The target is a carboxyltransferase domain-containing protein from Actinomycetes.

Target sequence: MVPPRPLTALRVAPGPRADWFSPAAAHALTSTSWTVQPASDRTGVRLGGNALGRRIGDLPSEPTVIGAIQVPPDGQPIVLGPDAGVSGGYPVLAVVLDADVDALAQVRPGEQVRFRWA

Starting binder sequence: SIEEFLKLLKENGASEKELEKFRGFIEKNEKQFEAHKEAYKNDPKQLARAYSSYYFRKYGEKPSIFQ

The predicted pose of the binder on its target:
């Protein structure tokens, strides 16, 4: 079986709410092979995999940035796209570096992505 | 303020060279800096972390606050 392209991990920086996550969650982000979900679009790339744990609590609105990795209560990350609105209620663990965002946009549903801390 | 932000970066190990890079980045991206200030107005440490994350994303250069 020929592995999907690309196999290079996408680089991420710590997000604005990285302190809402345990070291175990930060490790899981980069140790999981994430499957791109069929419902992905220009508002966000939805990922399936090993659910990420997060802190419970009220979260003020934050500026939206392309490549922000939001973690909803179900622990399945959403990477914000160019049409994402104002960030509402979900903490951002990490952000994909600007240089790597285009590679993520080329990944098709069913394909795998990996992240690494830059 | 910009000066309070830069003071926190210095306290977290930023060199004068790094502080000048951040000042230049803020001047070129004032709209985003103002948005970050409003979002984190009650938490200067979170402002420093969040804006440094934005800097890191744009340049690929790891700020001292994350080292």
């Amino acid at each position: 079986m020929v592995p999907p392209r690309p196999l290079t991990a996408l680089r991420v920086a710590p997000g604005p709410r990285a302190d809402w996550f345990s070291p175990a969650a930060a490790h899981a982000l980069t140790s999981t092979s994430w499957t791109v979900q069929p419902a992905s679009d220009r508002t966000g790339v939805r990922l399936g995999g090993n659910a990420l744990g997060r802190r419970i609590g009220d979260l003020p609105s934050e500026p939206t940035v392309i490549g922000a990795i939001q973690v909803p209560p179900d622990g399945q990350p959403i990477v914000l796209g160019p049409d994402a609105g104002v960030s509402g209620g979900y903490p951002v663990l990490a952000v994909v570096l600007d240089a790597d965002v285009d590679a993520l946009a080329q990944v098709r549903p069913g394909e795998q992505v990996r992240f690494r801390w830059a | 303020s910009i000066e309070e932000f830069l003071k926190l970066l210095k306290e977290n190990g930023a060199s004068e060279k790094e502080l000048e890079k951040f000042r230049g980045f803020i001047e070129k991206n004032e709209k985003q800096f103002e948005a970050h200030k409003e979002a984190y107005k009650n938490d200067p440490k979170q402002l420093a972390r969040a804006y440094s994350s934005y800097y890191f994303r744009k340049y690929g250069e790891k700020p001292s606050i994350f080292q």

All structures and binding effects described here are predicted by a model, and none is an experimental finding.

Problem: The starting binder is our reference. What happens when we mutate Q to E at position 46, in its fourth helix?

Solution: The candidate is predicted to bind more weakly. In the reference, Q46 hydrogen-bonds to the backbone of target P16 and rests against target R17. With E46, the model finds no reliable binding pose. Glutamate has a similar shape but lacks the amide NH2, so it plausibly cannot donate that hydrogen bond, and a negative charge near an arginine does not appear to compensate.

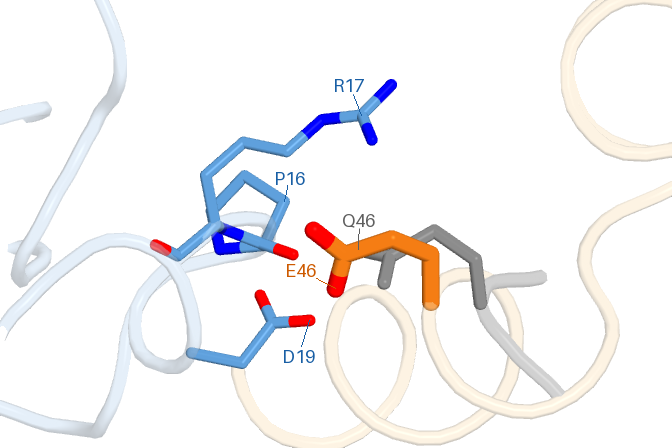
Q to E at position 46, overlaid on the reference pose near target P16, R17 and D19, with the old side chain gray, the new one orange and target residues blue. Throughout, dashed lines are the polar contacts of just the one model drawn; the text follows the consensus of the predictions, so the two can differ.

Problem: How does the binder fare with F to V at position 56, in the same helix?

Solution: Predicted binding is much weaker. The ring of binder F56 lies against target A13, P14, L97 and A118, a nonpolar patch. Valine is also nonpolar but probably too short to span it, and the candidate cannot be placed with confidence.

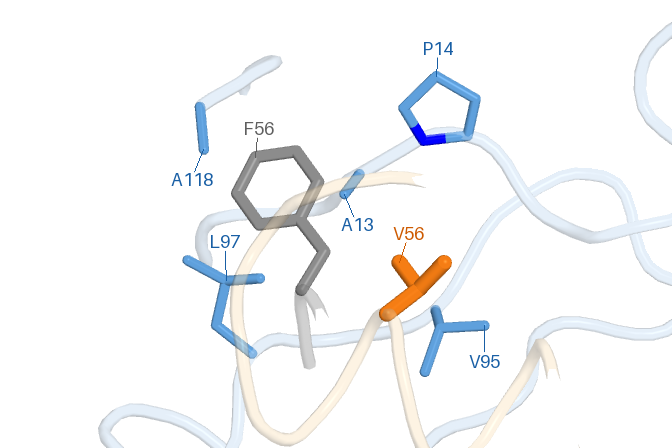
F to V at position 56, with target A13, P14, V95, L97 and A118.

Problem: What does A to V at position 39, in the binder's third helix, do?

Solution: This candidate is far inferior by the score. Binder A39 presses its methyl group against target P63, while V39 yields no dependable pose. Two extra carbons may crowd a close fit, and valine's branching also suits a helix less well.

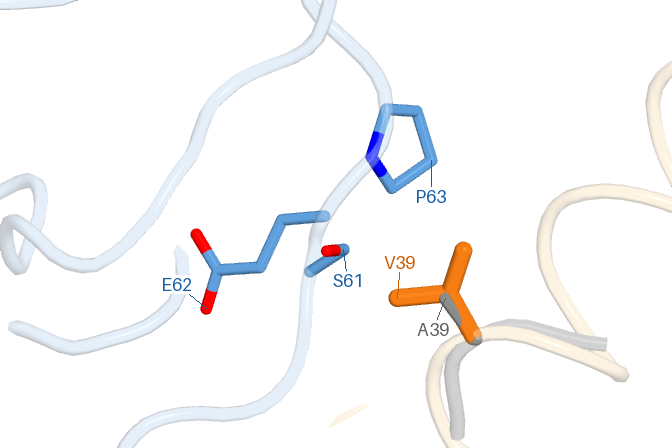
A to V at position 39, overlaid on the reference pose beside target S61, E62 and P63.

Problem: Take three mutations together: I to R at position 2, A to I at position 14 and K to F at position 62. What follows?

Solution: The model predicts much weaker binding and settles on no trustworthy pose. Binder I2, in the first helix, and A14, in a loop, have no steady contact with the target, and the binder's loop residue K62 only grazes target A118. These contacts do not explain the loss, and no single mutation can be blamed.

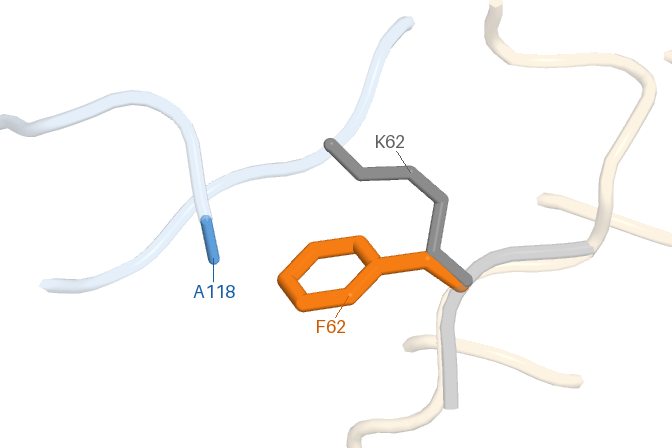
K to F at position 62, with target A118.

Problem: What is the effect of F to Y at position 66, near the binder's C terminus?

Solution: The candidate is predicted to bind far more weakly. The loop residue F66 sits against target P14, a typical pairing of aromatic ring and proline. Tyrosine adds only a hydroxyl, yet the pose becomes uncertain. Perhaps that polar group finds neither room nor a partner.

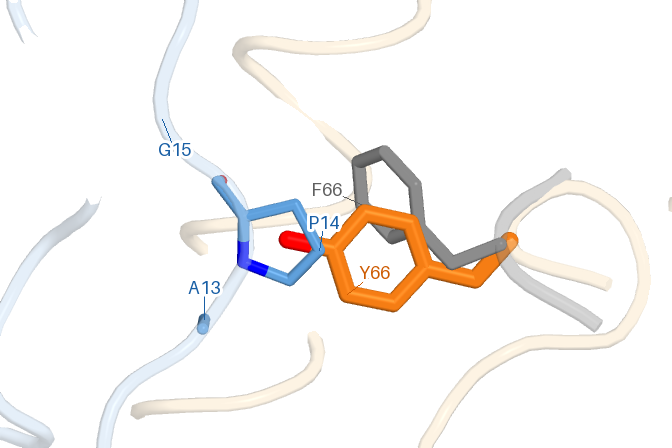
F to Y at position 66, overlaid on the reference pose near target A13, P14 and G15.

Problem: Combine A to T at position 39, R to E at position 49 and F to Y at position 56. How does this compare with the reference?

Solution: By the score it is greatly inferior, and no convincing pose emerges. Threonine puts a branched side chain where binder A39 meets target P63, echoing the valine candidate. Glutamate reverses the charge of binder R49, which has no steady target contact here, and tyrosine adds a hydroxyl to the ring on the nonpolar patch. T39 is a reasonable suspect, but the three effects are not separated.

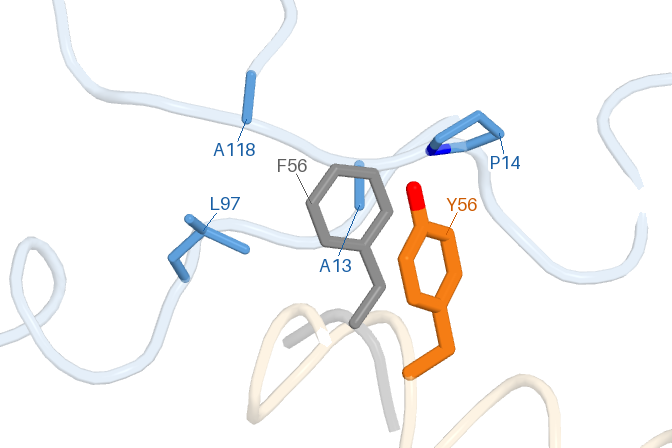
F to Y at position 56, with target A13, P14, L97 and A118.

Problem: What about F to T at position 56 alone?

Solution: Much weaker binding is predicted. The phenylalanine's contacts with target A13, P14, L97 and A118 give way to an unresolved pose. Threonine is about as small as valine and more polar, so both results suggest that this patch needs a large side chain.

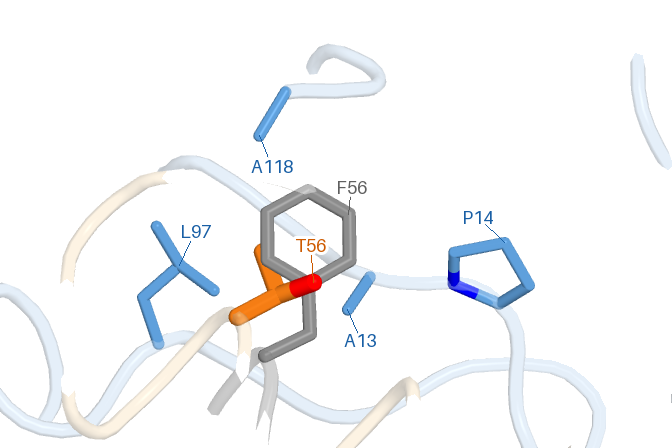
F to T at position 56, overlaid on the reference pose among target A13, P14, L97 and A118.

Problem: How does Q to N at position 46 turn out?

Solution: The candidate is predicted to bind much more weakly, with no reliable pose. Asparagine keeps the amide but is one carbon shorter, and may fail to reach target P16 and R17. Together with the glutamate result, this suggests that both length and hydrogen-bond donation matter.

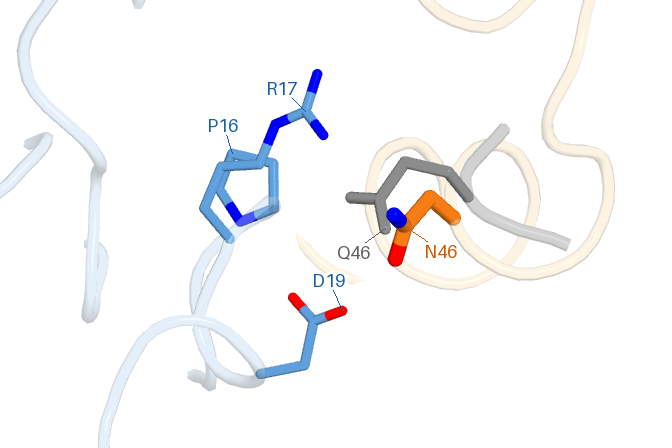
Q to N at position 46, overlaid on the reference pose near target P16, R17 and D19.

Problem: What happens with R to A at position 57, in the binder's fourth helix?

Solution: The candidate is predicted to bind more tightly and becomes the reference. Binder R57 touches target V65, V95, L97 and D98, hydrogen-bonds to the backbone of target I66 and forms a salt bridge with D98. Alanine keeps only the packing on V95 and L97 and the backbone-to-backbone hydrogen bond with D98.

Elsewhere, binder Y40 gains contact with target R17, and binder Y54 with target P16 and V95. Binder A39 loosens from target P63, and binder Q46 from target R17. Arginine is costly to immobilize and partly bury, so removing it may let the helix settle more comfortably, even at the price of a salt bridge.

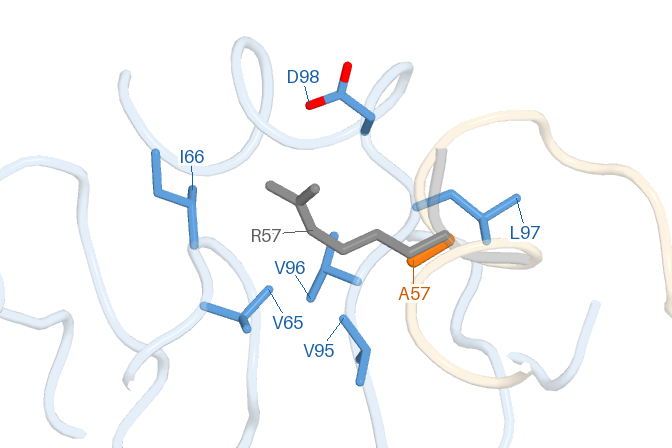
R to A at position 57, with target V65, I66, V95, V96, L97 and D98.

Problem: With A57 in place, what comes of A to D at position 35, S to P at position 53 and A to V at position 57?

Solution: The score rates this candidate far inferior, and its pose is uncertain. Aspartate brings a charge to where binder A35 touches target P63. Proline removes the serine that hydrogen-bonds to the backbone of target P14 and touches G15, and it may kink the fourth helix. Valine adds bulk beside target V95 and L97. Any of these could contribute.

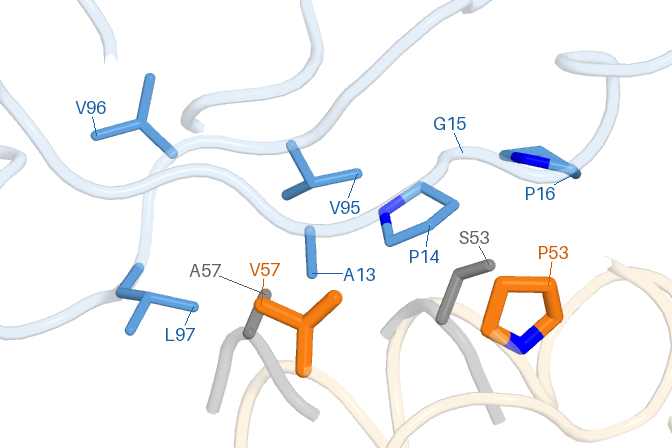
A to V at position 57 and S to P at position 53, with target A13, P14, G15, P16, V95, V96 and L97.

Problem: Consider S to N at position 53, Y to I at position 54 and A to W at position 57. Where does the binder stand?

Solution: It is predicted to bind far more weakly and has no credible pose. Binder residues 53 and 57 both grow where small side chains lie close to the target, while position 54 loses the ring that touches target P16, V65 and V95. Crowding and lost packing are both plausible, and cannot be told apart.

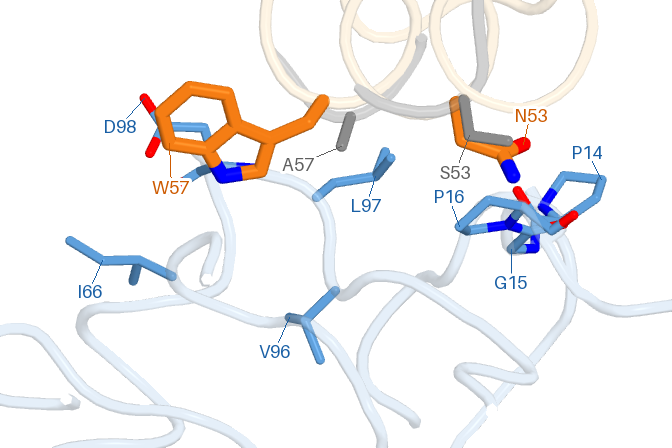
A to W at position 57 and S to N at position 53, overlaid on the reference pose near target P14, G15, P16, I66, V96, L97 and D98.

Problem: What results from A to L at position 39, Y to W at position 40 and K to I at position 62?

Solution: Predicted binding is again much weaker, without a dependable pose. In the reference, binder A39 just brushes target S61 and P63, and binder K62 brushes target A118. Binder Y40 lies against target R17 and E62 and hydrogen-bonds to the latter. Tryptophan lacks its hydroxyl, and leucine may overfill position 39, though neither is tested alone.

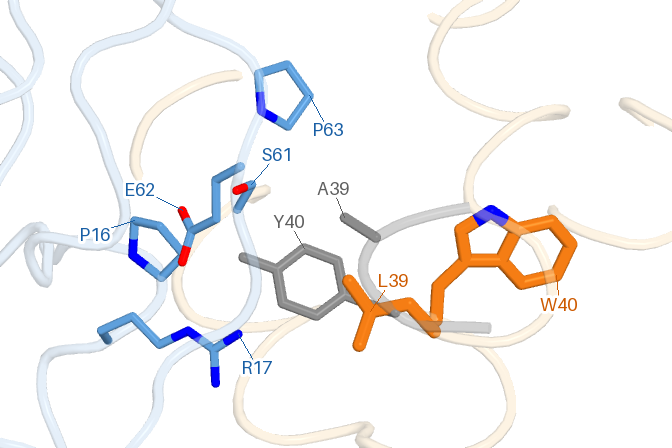
Y to W at position 40 and A to L at position 39, overlaid on the reference pose near target P16, R17, S61, E62 and P63.

Problem: How does the binder respond to H to N at position 36, A to R at position 57 and K to R at position 58?

Solution: This candidate is far inferior by the score and cannot be confidently placed. It removes the ring of binder H36 from target P63 and alters the lysine that forms a salt bridge with target D98. Restoring R57 reverses an earlier gain, but the starting binder holds a pose with that arginine, so the other mutations probably contribute.

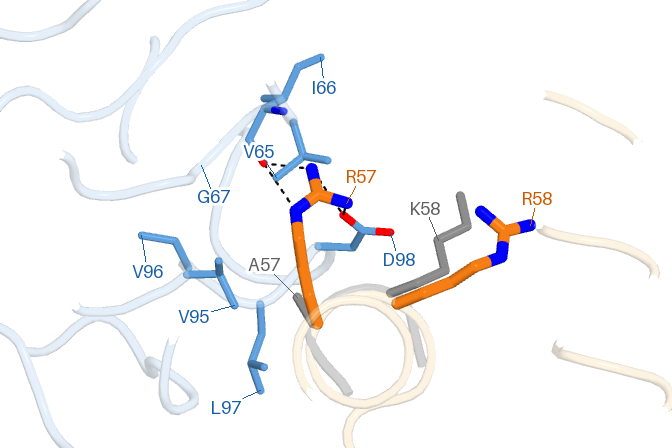
A to R at position 57 and K to R at position 58, with target V65, I66, G67, V95, V96, L97 and D98.

Problem: What do A to L at position 48, Y to F at position 51 and F to Y at position 56, all in the fourth helix, do together?

Solution: The candidate is predicted to bind much more tightly, and all three mutations enter the reference. Binder Y56 keeps the packing on target A13, P14 and A118 and adds a hydrogen bond to the A118 backbone. Binder positions 48 and 51 make no steady target contact before or after.

The wider interface shifts too. Binder Q32 gains a hydrogen bond to the backbone of target T64, and binder A39 and Y40 come to rest on target P63. Binder Y40 leaves target R17, and binder Y54 leaves target P16 and V95. This candidate alone cannot tell us which mutation is responsible.

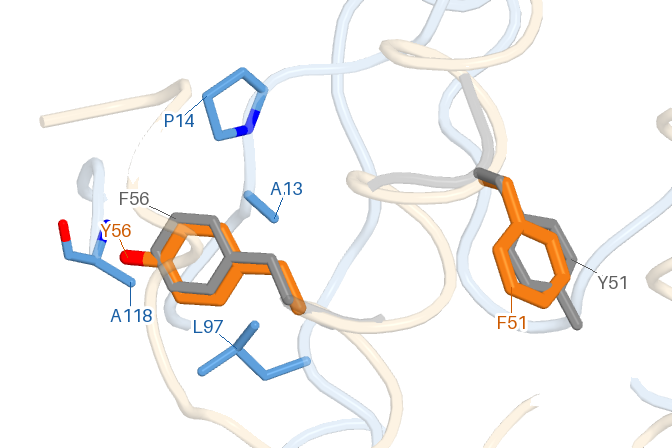
F to Y at position 56 and Y to F at position 51, with target A13, P14, L97 and A118.

Problem: Keeping L48 and F51, what happens with Y to F at position 56?

Solution: Predicted binding is essentially unchanged, and the reference keeps Y56. Phenylalanine loses the hydrogen bond to target A118, keeps the shared packing and adds contact with target L97. Either ring serves, so the preceding gain probably comes from binder L48, F51 or both, perhaps through better packing within the binder.

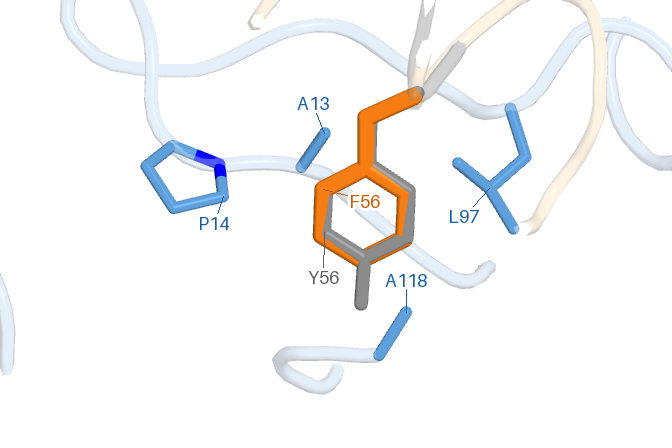
Y to F at position 56, with target A13, P14, L97 and A118.

Problem: What does I to S at position 2, in the binder's first helix, do?

Solution: The candidate is superior by the score and becomes the reference. Neither residue steadily touches the target, so contacts do not explain the gain. A small polar side chain may simply suit the start of this helix.

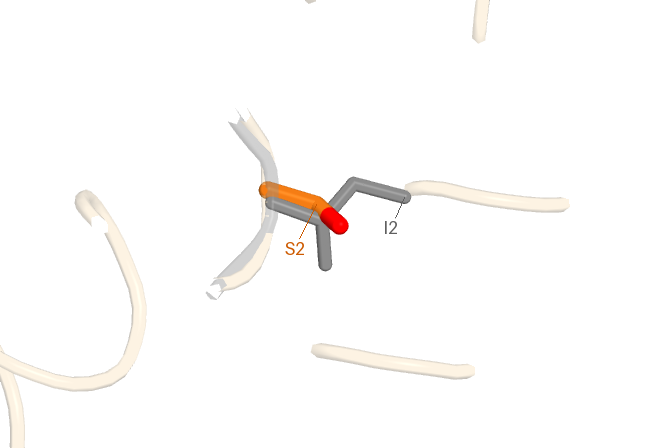
I to S at position 2, with no target residue close enough to be drawn.

This reference is the best design overall. It has a confidently modelled interface and is predicted to bind much more tightly than the start. It carries I to S at position 2, A to L at position 48, Y to F at position 51, F to Y at position 56 and R to A at position 57.

Final binder sequence: SSEEFLKLLKENGASEKELEKFRGFIEKNEKQFEAHKEAYKNDPKQLLRAFSSYYYAKYGEKPSIFQ

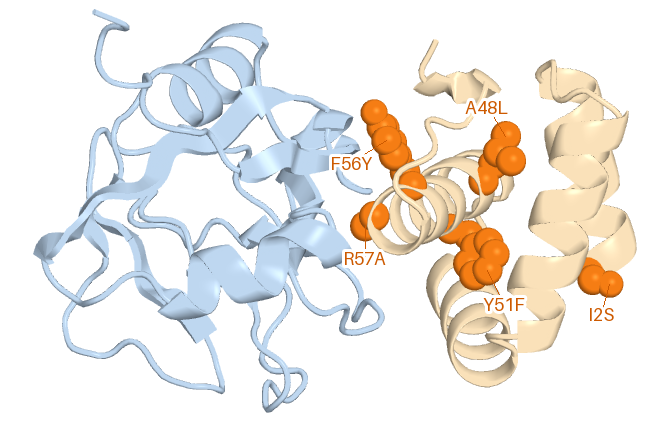
The final complex, with the target pale blue, the binder pale orange and side chains that differ from the start as orange spheres.

So what does this target want from a binder? Along target residues 13 to 17, the predictions favor aromatic packing and hydrogen bonds to the backbone. That means F or Y at binder position 56, F at 66 and Q at 46. In the final model, binder S53 and R49 also bond to the backbone, at target P14 and G15 respectively.

Around target P63, the favored designs keep binder A35, H36, A39 and Y40, with Y40 hydrogen-bonding to target E62, Q32 to the backbone of target T64, and Y54 covering target V65. Near target V95 and D98, they pair a small residue at binder position 57 with the salt bridge from K58. Away from the interface, the predictions favor binder S2 and the combination of L48 and F51.

They argue against small side chains at binder position 56, a shorter or acidic one at 46, added bulk at 39, arginine at 57 and tyrosine at 66. An extra salt bridge or hydrogen bond is no guarantee of tighter predicted binding.